The site considered here, on an F-box domain-containing protein from Piloderma croceum, poses a mixed chemical problem. Its helices and loops set aliphatic and aromatic side chains among amides, hydroxyls and charges, so a binder must cover nonpolar surface without leaving polar groups stranded from both water and a partner. Every structure and every effect on binding described here is computed rather than measured.

The target sequence is: MVESSQVPCPSSARYELPANINSHIEQFFRKYPAFHFRSSAPVSAQFYRLCDSQGWDRHTKERDVAYRAYGDALSQTFNDTYGTEVDDLRSWQTLCEVIEIKPVPEILEECQDVVLSTHVNIVDLVDRPRTREPIYKFASEVELSAYTIQSGKFFPSESAYAGGLLRFLLRHIFNPSITSRTRRRPRG

The starting design, a 64-residue minibinder, is: MEEFTEEEKKFLKEYFKRLKKFPSPSDFKKFSKLFIEMLENFAKEFPDKDISAALILEFYNELF

In this first lead, the binder's second helix lays Phe28, Phe31, Phe35 and Leu39 along the target helix spanning Val142 to Gln150. The preceding loop hydrogen-bonds to target Gln150 through the backbone at Phe22 and Ser24. The third helix brings Ala54, Leu57, Tyr60 and Asn61 to an adjoining surface that includes target Ile149 and Phe154.

It would seem that F35V/E58N/E62Q leaves predicted affinity much lower. Binder Phe35 spans target Val142, Ser145, Ala146 and Ile149, whereas the shorter valine reaches only Ala146, and the binder shifts. Asn58 gives up a marginal contact, and Gln62 gains a backbone hydrogen bond with target Arg58. Lost nonpolar coverage is the likeliest cause.

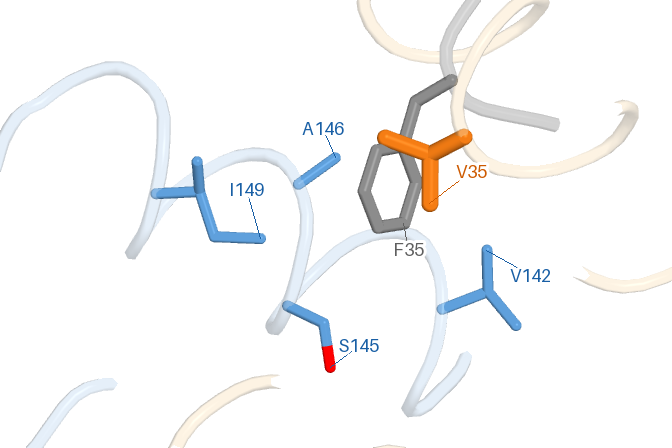
F35V beside target Val142, Ser145, Ala146 and Ile149, with the old side chain gray, the new one orange and target residues blue. The close-ups each come from a single predicted structure, whose polar contacts are dashed; some don't hold up in repeat predictions, and the text doesn't count them.

In the F22V/D27N/E62H variant, modelled recognition is far poorer. The binder loop loses its backbone hydrogen bonds to target Gln150 at both 22 and 24, while Asn27 stays peripheral and His62 makes a backbone bond with target Arg58. Valine, branched close to the main chain, may disfavor the loop shape those lost bonds require.

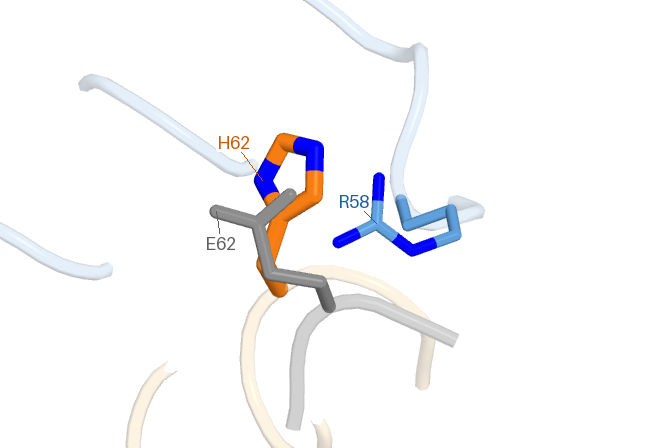
E62H beside target Arg58.

Binding is evaluated for F31I/L57Y/E62K, which is predicted to hurt it severely. No reliable bound arrangement emerges, so the new contacts are unknown. Binder Phe31 and Leu57 both adjoin target Ile149 in the lead, and removing one ring while inserting another may spoil the fit there.

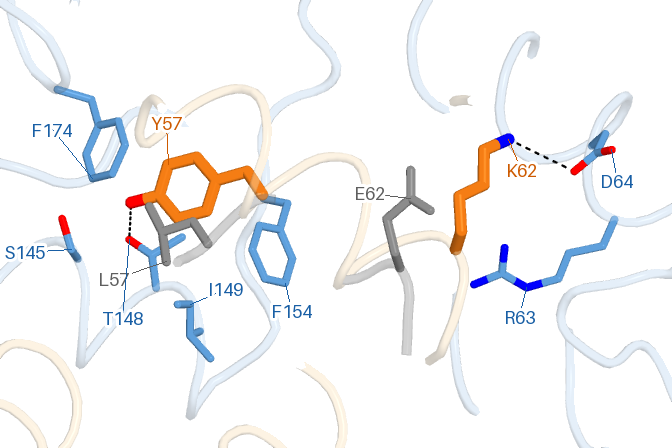
L57Y and E62K with target residues including Arg63, Asp64, Ile149 and Phe154.

For F22M/F28H/E62T, the prediction is a large regression from the current lead. Met22 preserves the loop's bond to target Gln150, and Thr62 makes a backbone bond with target Arg58. Binder Phe28 covers target Phe138, Ala146, Tyr147 and Gln150; histidine retains Tyr147 and hydrogen-bonds to Gln150 but relinquishes the rest. A smaller, polar ring seems a poor substitute on this broad patch.

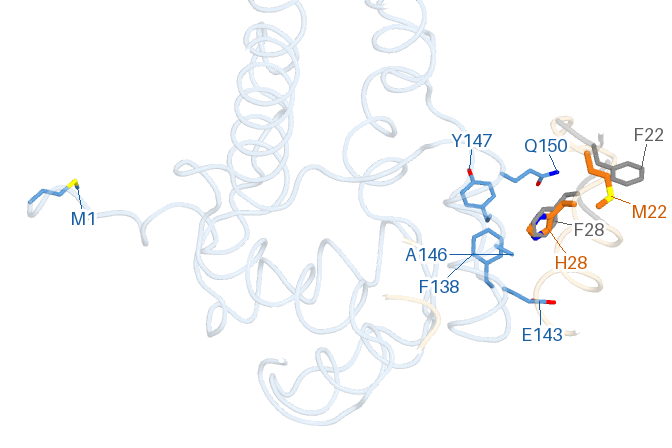
F28H and F22M with target residues including Phe138, Ala146, Tyr147 and Gln150.

Adding F22E/A53S/E62D should make predicted binding much weaker. Glu22 loses the backbone bond to target Gln150, and the binder moves. New hydrogen bonds join Ser53 to target Ser145 and the backbone at Asp62 to target Arg58, and contacts appear around target Pro176 to Thr179. These gains apparently cannot offset the detached loop.

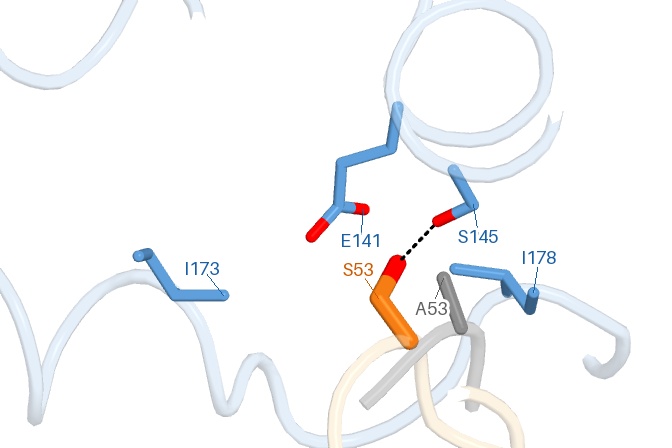
A53S near target Glu141, Ser145, Ile173 and Ile178, with the earlier binder superimposed on the variant's position.

Here A54T/N61H/F64M is examined. Computed binding is enhanced, and this variant becomes the current lead. Thr54 hydrogen-bonds to the backbone of target Phe174, where alanine merely rested against Asn175. His61 keeps asparagine's contact with target Phe154, lies against Tyr67, and hydrogen-bonds to Tyr48 and Tyr67; an imidazole suits tyrosines because it offers both a flat face and polar nitrogens. Flexible Met64 settles against target Tyr48 and Phe154, with a backbone bond to Arg63, where phenylalanine had no lasting contact. Any of these changes may contribute.

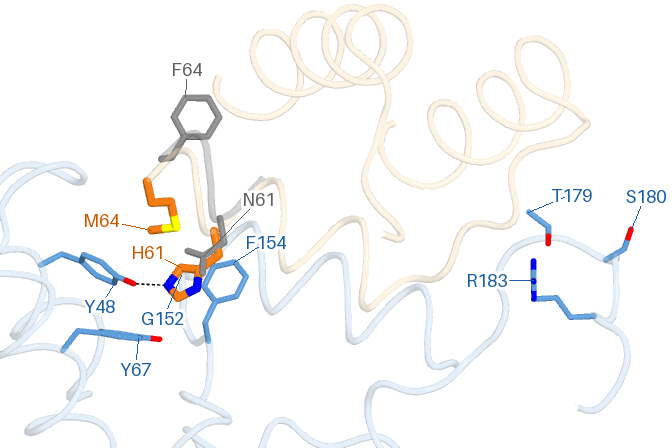
N61H and F64M with target residues including Tyr48, Tyr67 and Phe154.

It would seem that F22V/P47L/S52G sharply lowers predicted affinity. The complex cannot be modelled with confidence. Binder Pro47 and Ser52 only graze the target in the lead, but replacing them could loosen their loop, and valine again occupies the position that bonds to target Gln150.

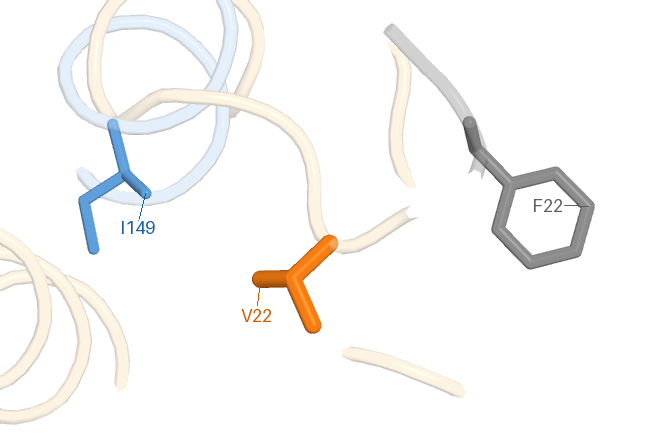
F22V near target Ile149, with the variant superimposed on the lead's position.

In the F28E/L39T/M64D variant, predicted recognition is much poorer. Glu28 only skims the patch that phenylalanine covered, Thr39 leaves target Val142, and Asp64 abandons target Tyr48 and Phe154. The binder shifts, loosening its third helix too. Carboxylates are costly to strip of water, which probably makes them ill suited to these aromatic surroundings.

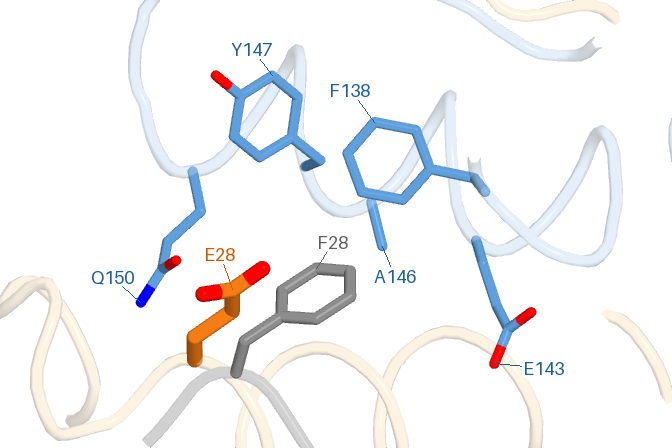
F28E with target Phe138, Glu143, Ala146, Tyr147 and Gln150.

Binding is evaluated for S24M/I36Q/M64Q, which is predicted neither to help nor to hurt appreciably, so the lead stands. Met24 keeps the bond to target Gln150, as a backbone interaction can. Gln36 draws back from target Val142, and Gln64 loses methionine's contacts with target Tyr48 and Phe154. Those contacts therefore appear dispensable, at least in this combination.

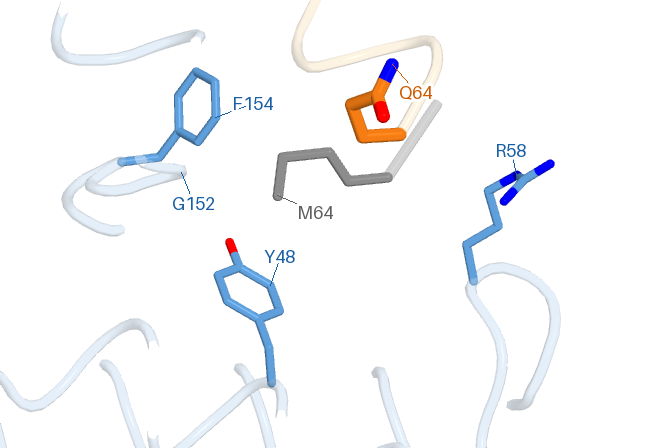
M64Q with target Tyr48, Arg58, Gly152 and Phe154.

For F31N/D50Q/I51E, the model gives a steep regression from the current lead. Binder Phe31 covers target Ala146, Ile149 and Gln150, but asparagine offers only a hydrogen bond to Gln150, and the binder docks differently. Positions 50 and 51 lose only glancing contacts, which points toward the missing ring as the main cost.

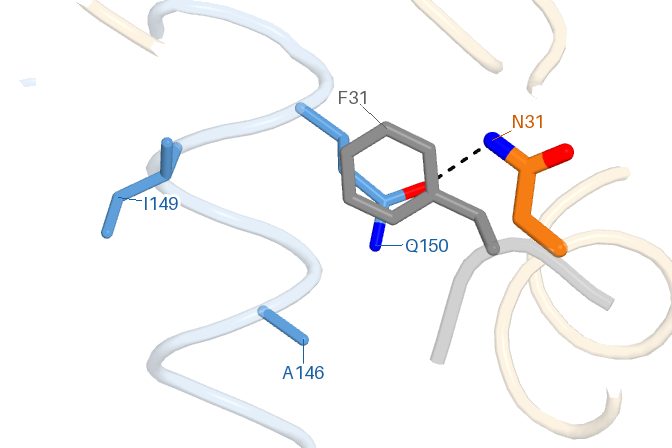
F31N with target Ala146, Ile149 and Gln150.

Adding F28L/L39F/M64Q is expected to weaken binding greatly. Leu28 holds only target Tyr147, the bulkier Phe39 loses target Val142 and Ile178, and Gln64 is again peripheral. As the binder shifts, His61 loses its bonds to the target tyrosines. Since M64Q was tolerated earlier, suspicion falls on 28 and 39, where hydrophobicity without the matching shape seems insufficient.

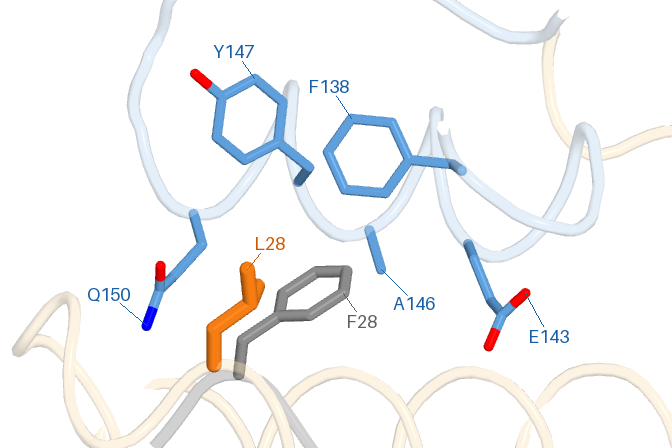
F28L with target Phe138, Glu143, Ala146, Tyr147 and Gln150.

Here P23D/H61F/L63N is examined. Predicted binding is greatly diminished. Binder positions 23 and 63 remain marginal, though Met64 loses its backbone bond to target Arg63. Phe61 still lies against target Tyr67 and Phe154 but cannot hydrogen-bond to the tyrosine hydroxyls, suggesting that histidine's nitrogens matter as well as its ring.

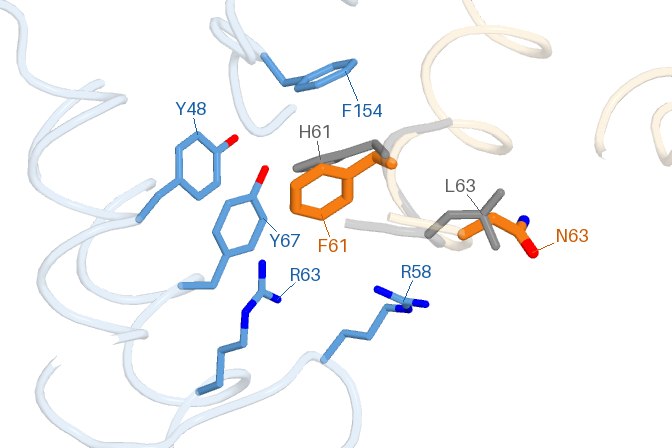
H61F and L63N with target Tyr48, Arg58, Arg63, Tyr67 and Phe154.

It would seem that P25R/F35N/L57Y leaves computed affinity far lower. No dependable complex is obtained, leaving the cause uncertain. Binder Pro25 is peripheral in the lead, whereas Phe35 and Leu57 both meet target Ser145 and Ile149. Asparagine would remove nonpolar cover there, and tyrosine may be too large.

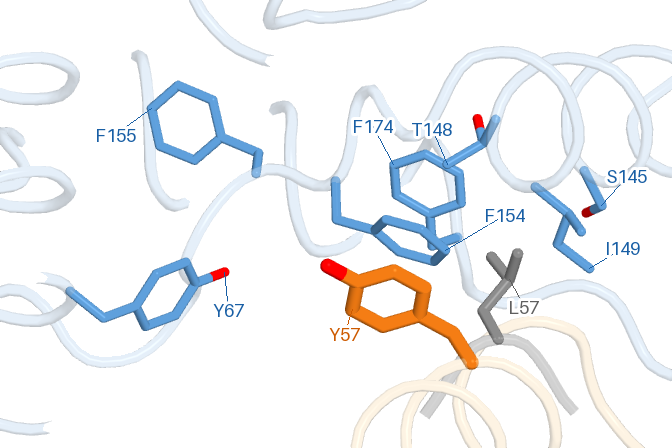
L57Y with target residues including Thr148, Ile149, Phe154 and Phe174, with the variant superimposed on the lead's position.

In the F28Q/L39T/Y60E variant, modelled recognition is much poorer. Gln28 retains target Tyr147 and Gln150 but not Phe138 or Ala146. Thr39 scarcely reaches target Val142, and Glu60 loses tyrosine's contact with target Ile149. The binder shifts, and His61 parts from target Tyr48. Each change trades nonpolar surface for polarity, so the cost may be shared.

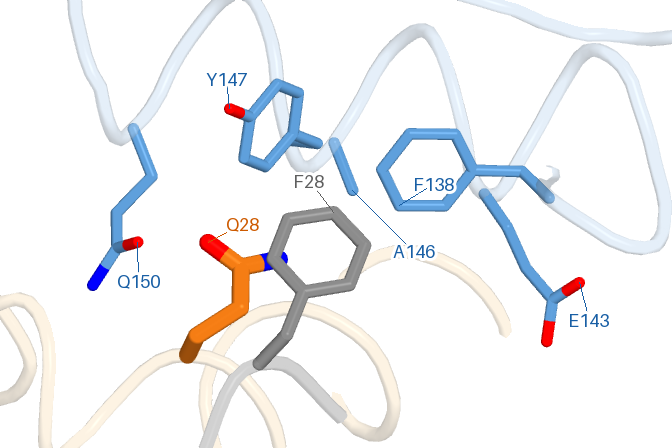
F28Q with target Phe138, Glu143, Ala146, Tyr147 and Gln150.

Binding is evaluated for P23K/S32L/L57A, which is predicted to help, making this variant the current lead. Lys23 stays peripheral, while Leu32 rests against target Glu143, which serine only brushed. Ala57 keeps target Ile149 but gives up Ser145, Thr148 and Phe154. Elsewhere, binder Ala53 moves from target Ile178 to Val142 and Thr54 gains hydrogen bonds to target Glu141, although Phe28 leaves target Phe138 and Ile36 leaves Val142. A smaller residue at 57 may let the third helix seat more favorably, consistent with the poor results for tyrosine, but its effect is not isolated.

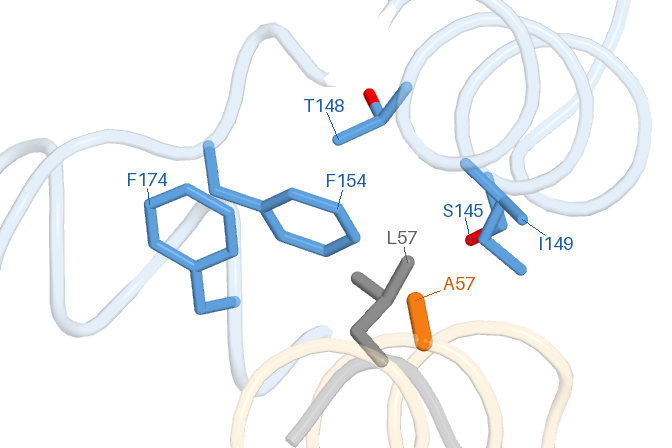
L57A with target Ser145, Thr148, Ile149, Phe154 and Phe174.

For L32Q/L39T/M64V, the prediction is a large regression from the current lead. Gln32 keeps target Glu143 and adds Ala146, but Thr39 largely withdraws from target Val142, and Val64 from target Tyr48 and Phe154. Binder Thr54 and His61 lose hydrogen bonds, and Tyr60 leaves target Phe154. With methionine's contacts apparently dispensable earlier, the recurring L39T is a plausible contributor.

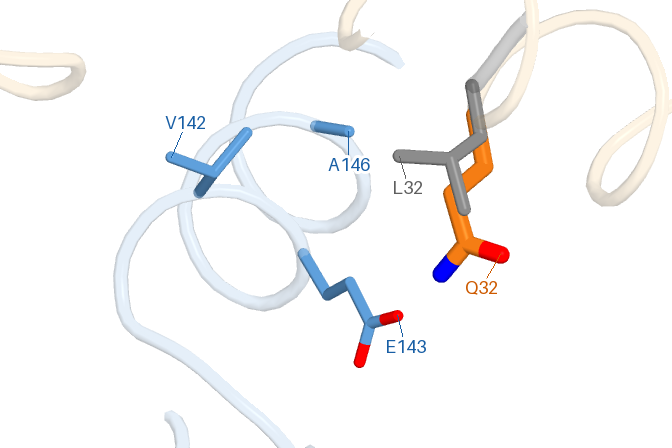
L32Q with target Val142, Glu143 and Ala146.

Adding F31E/L63G/M64I should make modelled binding much weaker. Glu31 touches and hydrogen-bonds to target Gln150 but leaves Ala146 and Ile149, and the binder shifts. Gly63 keeps a backbone bond with target Arg58, while Ile64 holds target Phe154, loses Tyr48 and gains a backbone bond with Arg63. As with asparagine at 31, a polar contact seems unable to replace the ring.

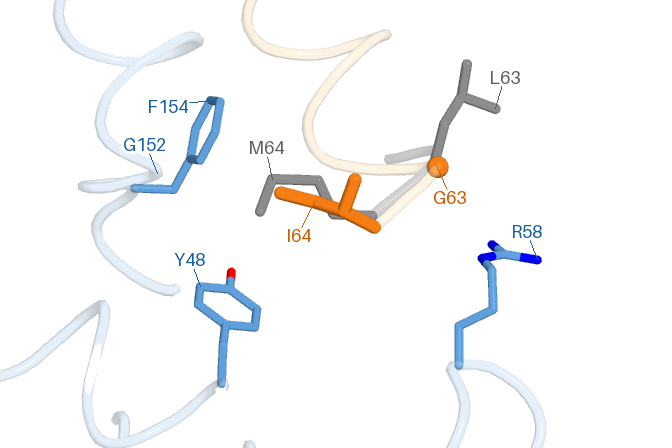
M64I and L63G with target Tyr48, Arg58, Gly152 and Phe154.

The best design overall carries A54T/N61H/F64M and P23K/S32L/L57A, and is predicted to bind far better than the start, with a confidently modelled interface. Its sequence is: MEEFTEEEKKFLKEYFKRLKKFKSPSDFKKFLKLFIEMLENFAKEFPDKDISATLIAEFYHELM

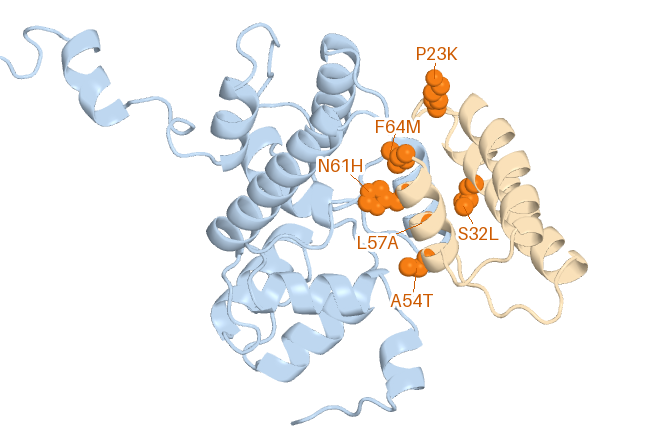
The final complex, with the target pale blue, the binder pale orange and side chains that differ from the start as orange spheres.

For this target, the predictions favor phenylalanines at binder positions 28, 31 and 35, covering the helical face around target Ala146, Tyr147 and Ile149, with Leu39 against target Val142 and Leu32 against Glu143. They favor keeping Phe22 in a loop whose backbone reaches target Gln150. On the third helix, they favor a small residue at 57 and an aromatic Tyr60 beside target Ile149, a hydrogen-bonding Thr54 near target Glu141, and a polar ring, His61, against target Tyr67 and Phe154. Binder positions 24, 36 and 64 appear more forgiving.

The predictions disfavor smaller or polar replacements for the second helix's phenylalanines, even those that add a hydrogen bond, along with threonine or phenylalanine at 39, tyrosine at 57 and a purely nonpolar ring at 61. Because every variant combines several changes, these preferences are inferences, firmest where different variants point the same way.